The target was small ribosomal subunit protein bS6 from Bacillota.

Target sequence: MNKYELVYILKSNVEEEKRNQLLDKFRGIIEADGTIENVDEWGNRRLAYEINKINEGYYTLVNFSAAADVPKELDRNLKIADEVIRHMIIRLEK

Starting minibinder sequence: GNPSISREELLKFVNVLTAMIEDEGISEEKREKLIKEMAEIYLGRRGIDADDYLEEIIELVEEGLQ

Here is the predicted structure of the unmutated complex.
Amino acid sequence: MNKYELVYILKSNVEEEKRNQLLDKFRGIIEADGTIENVDEWGNRRLAYEINKINEGYYTLVNFSAAADVPKELDRNLKIADEVIRHMIIRLEK
Amino acid sequence: GNPSISREELLKFVNVLTAMIEDEGISEEKREKLIKEMAEIYLGRRGIDADDYLEEIIELVEEGLQ
């Protein structure tokens, strides 16, 4: 089991219900072979540059421990979600 | 005490960021803005002012992209 940090940013026009559904989806992927240690919703923040006329995004940070295959599956699912502007998964030091 | 980041942790962050830039084909104009945004998130969670490391992170990412 390795420790990871996920940062993902949603379009600011995504409503709370859909945002919660996405978080639950990503939790499910992690919990298939791992454990969520912390979820930190930073909320809307200004983006470094405008994307499709959107200059804010909703930032969510997730610390988790999981088998090495989980970040790969998580990355794939984040890339195909239209609501996700950007994401980053970093393996942390033990 | 003032929090800091080890060289090893900094290089792991740089490596992830460099790979993301390559995989997504991020334009040269957007690279520094993206680097700043991600550094502010990653270092900020550790209580570290990203401005203290930003120039070094940019240099390391640019070296990795060559």
């Amino acid at each position: 089991m390795n420790k990871y940090e996920l940062v993902y940013i949603l379009k600011s026009n995504v409503e709370e219900e859909k945002r919660n559904q996405l978080l639950d989806k990503f939790r499910g992927i992690i919990e298939a072979d791992g454990t969520i240690e912390n979820v930190d919703e930073w909320g809307n923040r200004r983006l470094a540059y405008e994307i499709n006329k959107i200059n804010e995004g909703y930032y969510t940070l997730v610390n988790f421990s999981a088998a090495a295959d989980v970040p790969k599956e998580l990355d794939r699912n984040l890339k195909i979600a239209d609501e996700v502007i950007r994401h980053m998964i970093i393996r942390l030091e033990k | 005490g003032n929090p800091s980041i080890s060289r090893e942790e900094l290089l792991k962050f740089v490596n992830v960021l460099t790979a993301m830039i390559e995989d997504e084909g991020i334009s040269e104009e957007k690279r520094e803005k993206l680097i700043k945004e991600m550094a502010e998130i990653y270092l900020g969670r550790r209580g570290i002012d990203a401005d203290d490391y930003l120039e070094e992170i940019i240099e390391l990412v640019e070296e990795g992209l060559q």

All structures and binding changes described here were predicted by computation, not observed in experiments.

## Step 1: Position 34

Threonine in place of Leu34, in the binder's second helix, ranked lower than the starting design. Neither version had a reliably modelled position on the target, so contacts could not explain the result. The starting design remained the baseline.

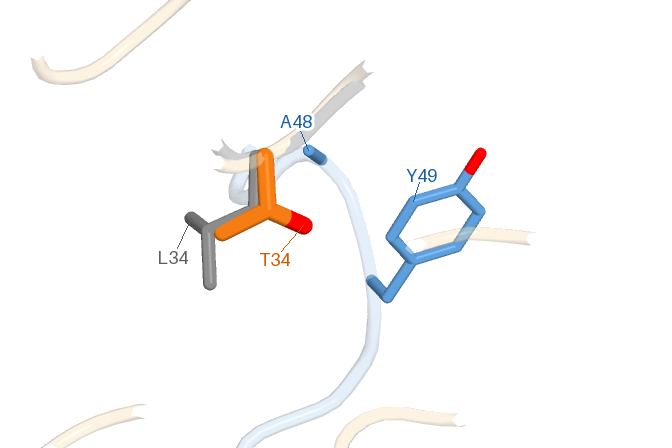
Threonine (orange) in place of Leu34 (gray), with target Ala48 and Tyr49 (blue) and the old binder overlaid on the new pose. In every panel, a dashed line is a polar contact in that particular model; the description keeps to bonds found in a majority of the models.

## Step 2: Position 46

With tryptophan in place of Arg46, also in the second helix, the design ranked lower. A flexible cation had become a bulky aromatic, but the binder's placement stayed uncertain and offered no explanation. The change was dropped.

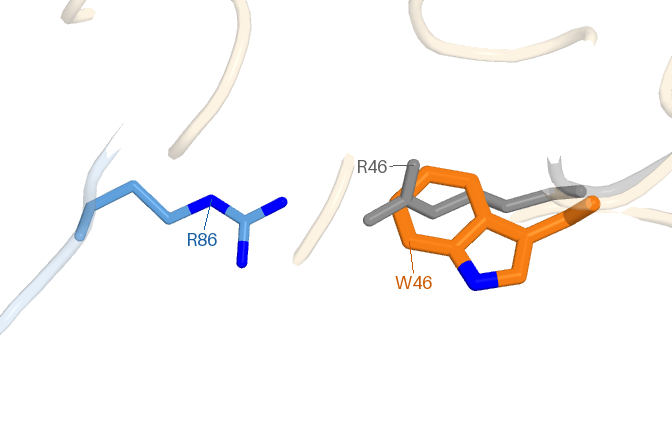
Tryptophan in place of Arg46, with target Arg86 and the old binder overlaid on the new pose.

## Step 3: Position 13

Tyrosine in place of Phe13, in the first helix, lowered the ranking. Without a dependable pose for either version, the added hydroxyl's effect could not be traced. Phenylalanine stayed.

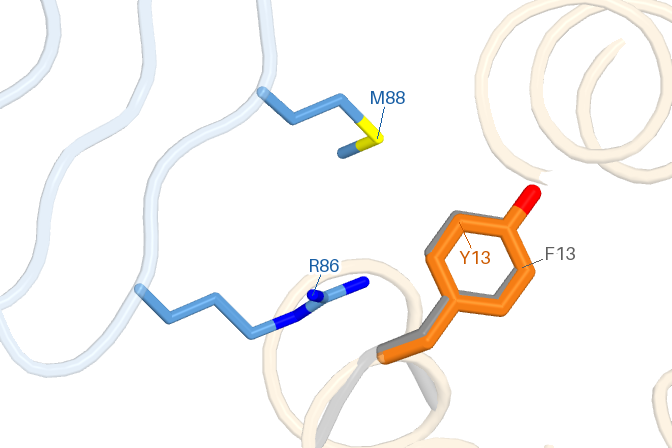
Tyrosine in place of Phe13, with target Arg86 and Met88 and the old binder overlaid on the new pose.

## Step 4: Position 16

Alanine in place of Val16, in the first helix, ranked higher and became the baseline. The binder now adopted a credible pose, with Ala16 resting against target Met88 and Ile90. Its lone methyl group probably let the helix approach these hydrophobic strand residues more closely than branched valine had. Alanine's greater preference for helices may also have helped.

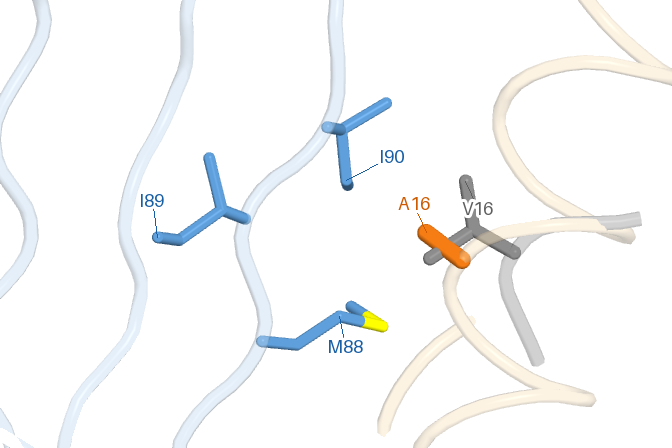
Alanine in place of Val16, with target Met88, Ile89 and Ile90.

## Step 5: Position 46

Lysine in place of Arg46 left the ranking essentially unchanged. Both side chains formed a salt bridge with target Glu5, suggesting that either positive group could serve. Elsewhere, binder Ile41 lost its contact with target Trp42. The baseline kept arginine.

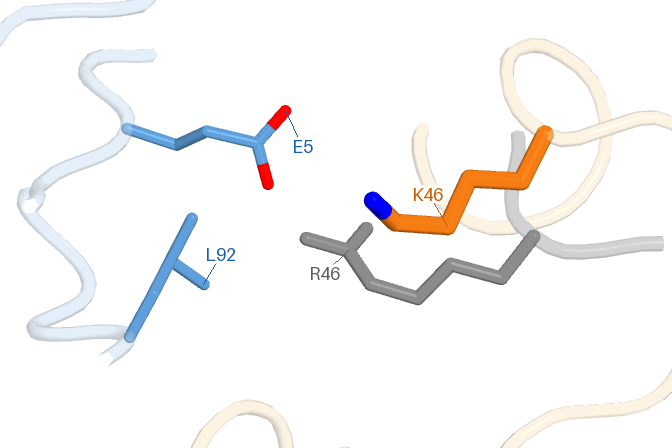
Lysine in place of Arg46, with target Glu5 and Leu92.

## Step 6: Positions 12 and 34

Asparagine in place of Lys12, together with threonine in place of Leu34, ranked higher, and both were carried forward. In the first helix, Lys12 had held a positive charge near the similarly charged target Arg91. Neutral asparagine removed that pairing and hydrogen-bonded to the arginine's backbone. Leu34 had leaned on target Arg86, whereas threonine only grazed that residue and target Tyr49.

Relief of repulsion was a plausible explanation, but asparagine was never tested alone, and threonine had been tested alone only on a different baseline. Neither could be given the credit.

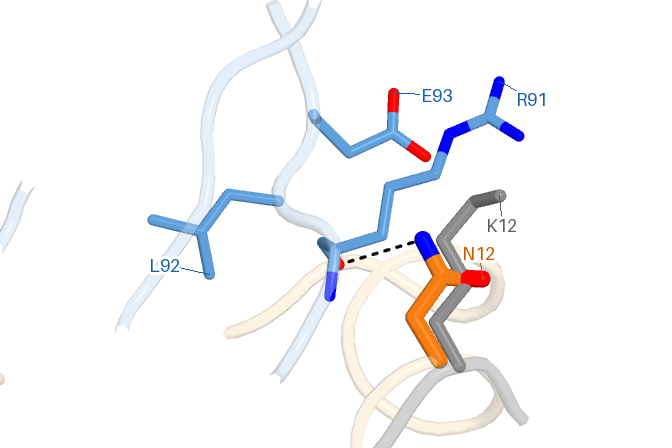
Asparagine in place of Lys12, with target Arg91, Leu92 and Glu93.

## Step 7: Positions 45 and 57

A design with lysine in place of Arg45 and threonine in place of Ile57 ranked about level with the baseline. From the second helix, Arg45 had formed salt bridges with target Glu5 and Asp40, lain against target Trp42 and Leu61, and hydrogen-bonded to target Asn63. Lysine, which lacks arginine's broad, flat tip, lost the Asp40 and Trp42 contacts but kept the rest. Binder Met20 also parted from target Met88. Position 57, in the third helix, made no consistent target contact in either form. Neither change was kept.

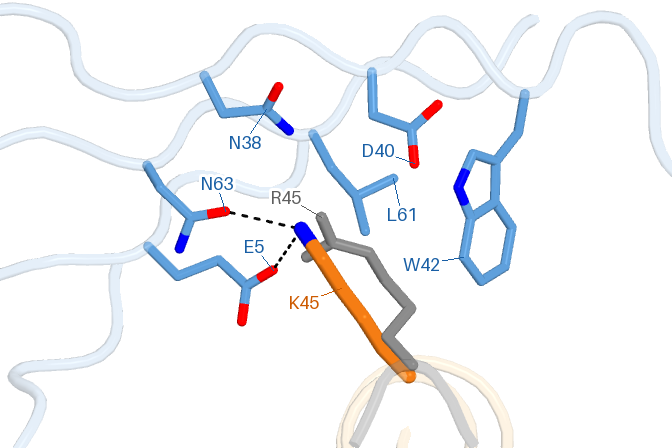
Lysine in place of Arg45, with target Glu5, Asp40, Trp42, Leu61 and Asn63.

## Step 8: Positions 16 and 23

Tryptophan in place of Ala16 and tyrosine in place of Asp23, both in the first helix, together ranked lower. Trp16 touched target Val7 as well as Met88 and Ile90. Tyr23 traded a salt bridge with target Lys79 for a hydrogen bond to target Asp40 and packing against target Trp42. The binder sat differently, so the large rings may have displaced it from a better fit. Their effects could not be separated, and both were discarded.

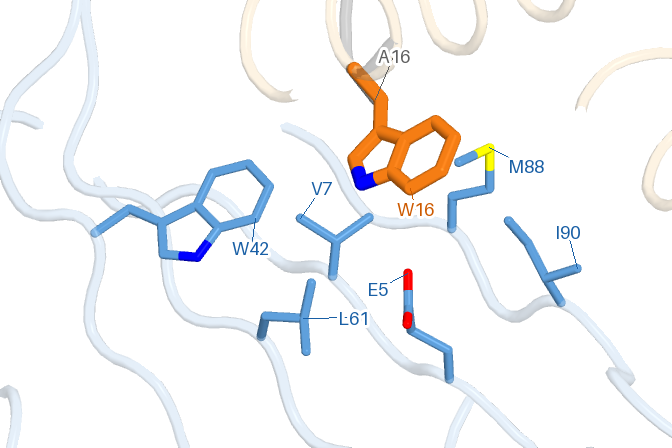
Tryptophan in place of Ala16, with target Val7, Met88 and Ile90 and the old binder overlaid on the new pose.

## Step 9: Positions 9 and 42

With lysine in place of both Glu9 and Tyr42, the design ranked far lower. Glu9, in the first helix, had touched target Glu93, while Tyr42, in the second, had covered target Glu5, Ile90 and Leu92. The variant could no longer be placed reliably. Swapping a ring for a charge beside hydrophobic residues was a likely cost, although Lys9 may have contributed. The baseline stood.

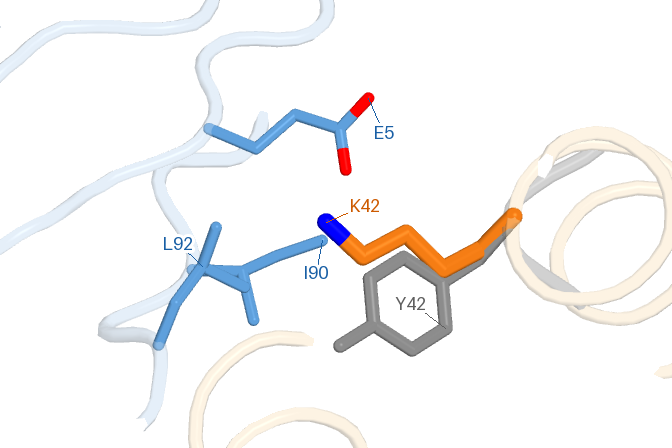
Lysine in place of Tyr42, with target Glu5, Ile90 and Leu92 and the variant overlaid on the earlier pose.

## Step 10: Position 45

On its own, lysine in place of Arg45 ranked about the same as the baseline. It again preserved the contacts with target Glu5, Leu61 and Asn63 while giving up Asp40 and Trp42, which suggested that the latter contacts added little at this position. Arginine was retained.

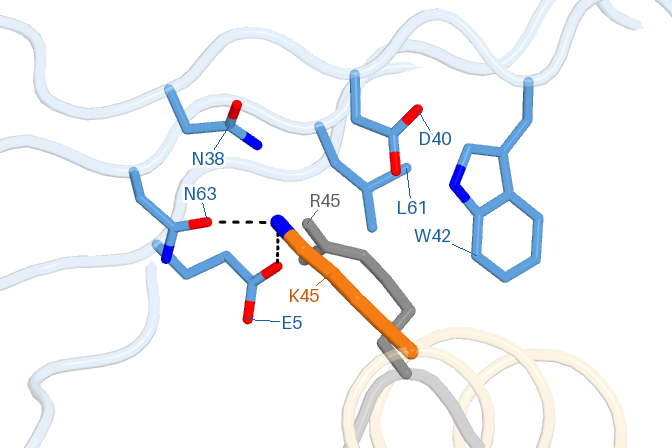
Lysine in place of Arg45, with target Glu5, Asp40, Trp42, Leu61 and Asn63.

## Step 11: Positions 16 and 26

Valine in place of Ala16, combined with threonine in place of Ile26, ranked much lower. Ala16 had fitted against target Met88 and Ile90, and the loop residue Ile26 against target Tyr49, but now the pose became uncertain. This agreed with the earlier preference for alanine over valine, though the more polar loop residue could have shared the blame. Both changes were rejected.

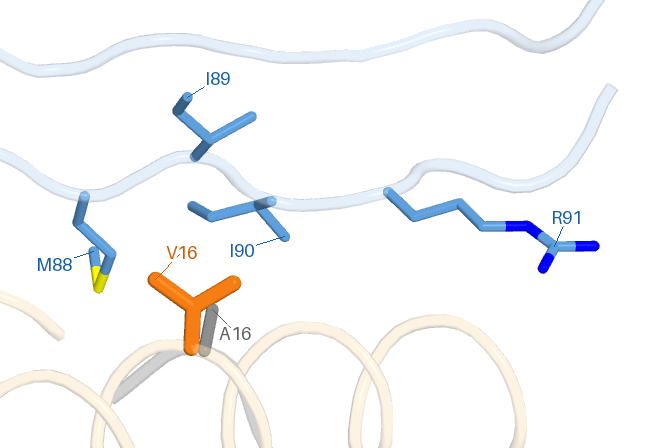
Valine in place of Ala16, with target Met88 through Arg91 and the variant overlaid on the earlier pose.

## Step 12: Position 9

Leucine in place of Glu9 raised the ranking and entered the baseline. Glutamate had lain against another acid, target Glu93, whereas leucine met target Leu92, a hydrophobic pairing that probably suited the site better. Elsewhere, binder Tyr42 gained a hydrogen bond to target Glu5, while binder Ala16, Ile26 and Tyr42 lost contact with target Met88, Tyr49 and Leu92, respectively.

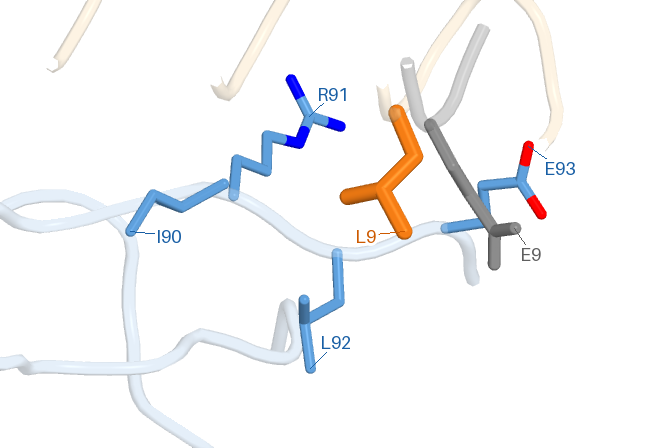
Leucine in place of Glu9, with target Ile90 through Glu93.

## Step 13: Position 34

Histidine in place of Thr34 ranked far lower. Threonine had only brushed target Tyr49 and Arg86, while histidine both pressed against Arg86 and hydrogen-bonded to it. These added contacts did not explain the fall, though the larger ring may have been awkward to accommodate. Threonine stayed.

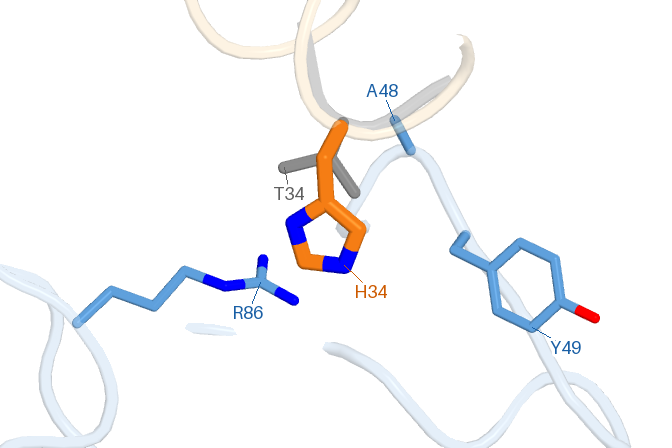
Histidine in place of Thr34, with target Ala48, Tyr49 and Arg86.

## Step 14: Positions 30 and 34

Tryptophan in place of Lys30 and aspartate in place of Thr34, both in the second helix, gave a lower ranking. Trp30 lay against target Tyr49, as lysine had. Asp34 replaced threonine's glancing contacts with packing against that tyrosine and a salt bridge to target Arg86. However, binder Asp23 lost its salt bridge to target Lys79, and binder Tyr42 its hydrogen bond to target Glu5. Local gains may have come at the expense of the overall fit, and the pair was dropped.

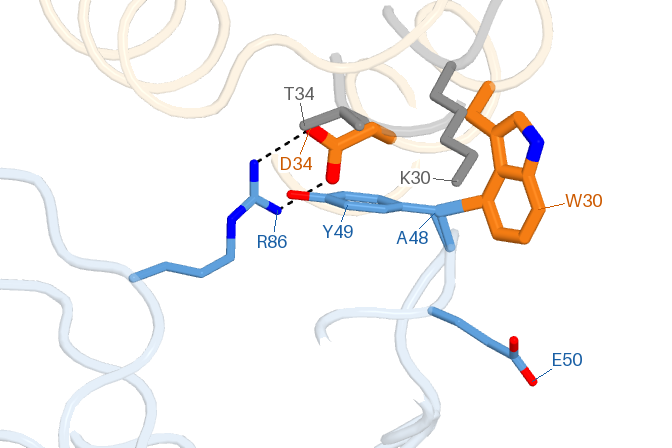
Tryptophan in place of Lys30 and aspartate in place of Thr34, with target Ala48, Tyr49, Glu50 and Arg86.

## Step 15: Position 42

Phenylalanine in place of Tyr42 ranked far higher and was adopted. Removing the hydroxyl sacrificed the hydrogen bond to target Glu5, but the ring still rested on target Glu5 and Ile90 and now reached Leu92. Binder Ala16 regained target Met88, and binder Met38 met target Val7. Binder Glu37 moved against target Tyr59, giving up target Leu47 and a hydrogen bond to the backbone of target Ala48. A wholly nonpolar ring probably seated better on this largely hydrophobic patch, allowing both helices to settle.

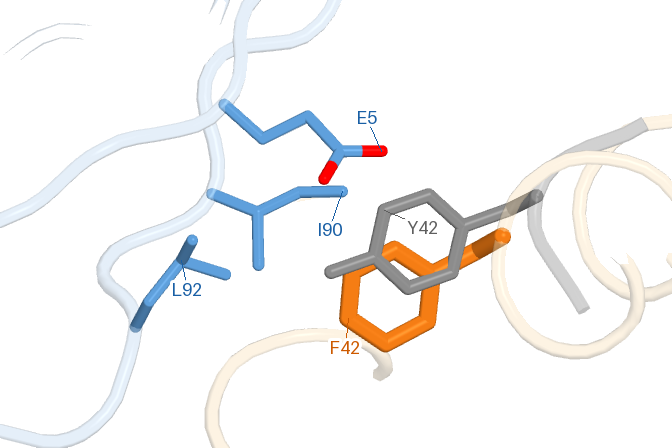
Phenylalanine in place of Tyr42, with target Glu5, Ile90 and Leu92.

## Step 16: Position 16

Methionine in place of Ala16 ranked lower. Alanine had touched target Met88 and Ile90, but methionine kept only Ile90. Binder Glu37 and Met38 also lost their packing against target Tyr59 and Val7, respectively. The longer side chain seemed to prop the surfaces apart, consistent with the valine and tryptophan variants. Alanine was retained.

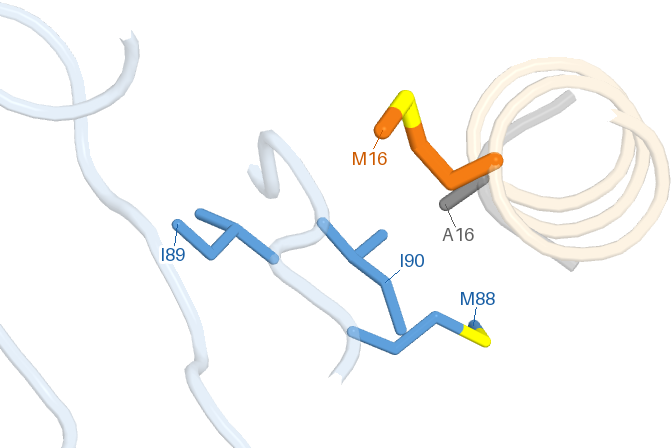
Methionine in place of Ala16, with target Met88, Ile89 and Ile90.

## The resulting design

The best design came from step 15 and ranked far higher than the start, with a confidently predicted interface. Its changes were Leu9, Asn12, Ala16, Thr34 and Phe42.

Final sequence: GNPSISRELLLNFVNALTAMIEDEGISEEKREKTIKEMAEIFLGRRGIDADDYLEEIIELVEEGLQ

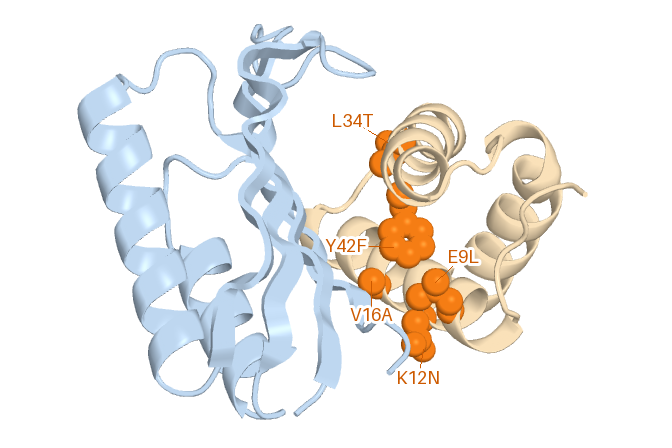
The final complex, with the target in pale blue, the binder in pale orange and the side chains that differ from the start as orange spheres.

The predictions favored close hydrophobic packing over target Met88, Ile90 and Leu92. On the binder, this meant small alanine at position 16, a nonpolar ring at 42 and leucine at 9, accompanied by Phe13, Leu17, Met20 and Met38. Binder Ile41 extended the packing to target Trp42 and Tyr59.

Around that patch, the modelled interface paired complementary polar groups. Positive side chains at binder positions 45 and 46 met target Glu5, with arginine and lysine ranking alike. Binder Asp23 paired with target Lys79, and binder Glu24 and Glu37 with target Arg86. The favored design also offered a neutral hydrogen-bonding residue at position 12 to the backbone of target Arg91, and a compact threonine at 34, which in the final model hydrogen-bonded to target Tyr49.

The predictions argued against side chains larger than alanine at position 16, a ring hydroxyl at 42 and histidine at 34. Paired changes cast less certain doubt on lysine at 12 or 42 and aspartate at 34. An extra hydrogen bond or salt bridge was not enough to earn a higher ranking, and a close fit of both helices appeared to matter more.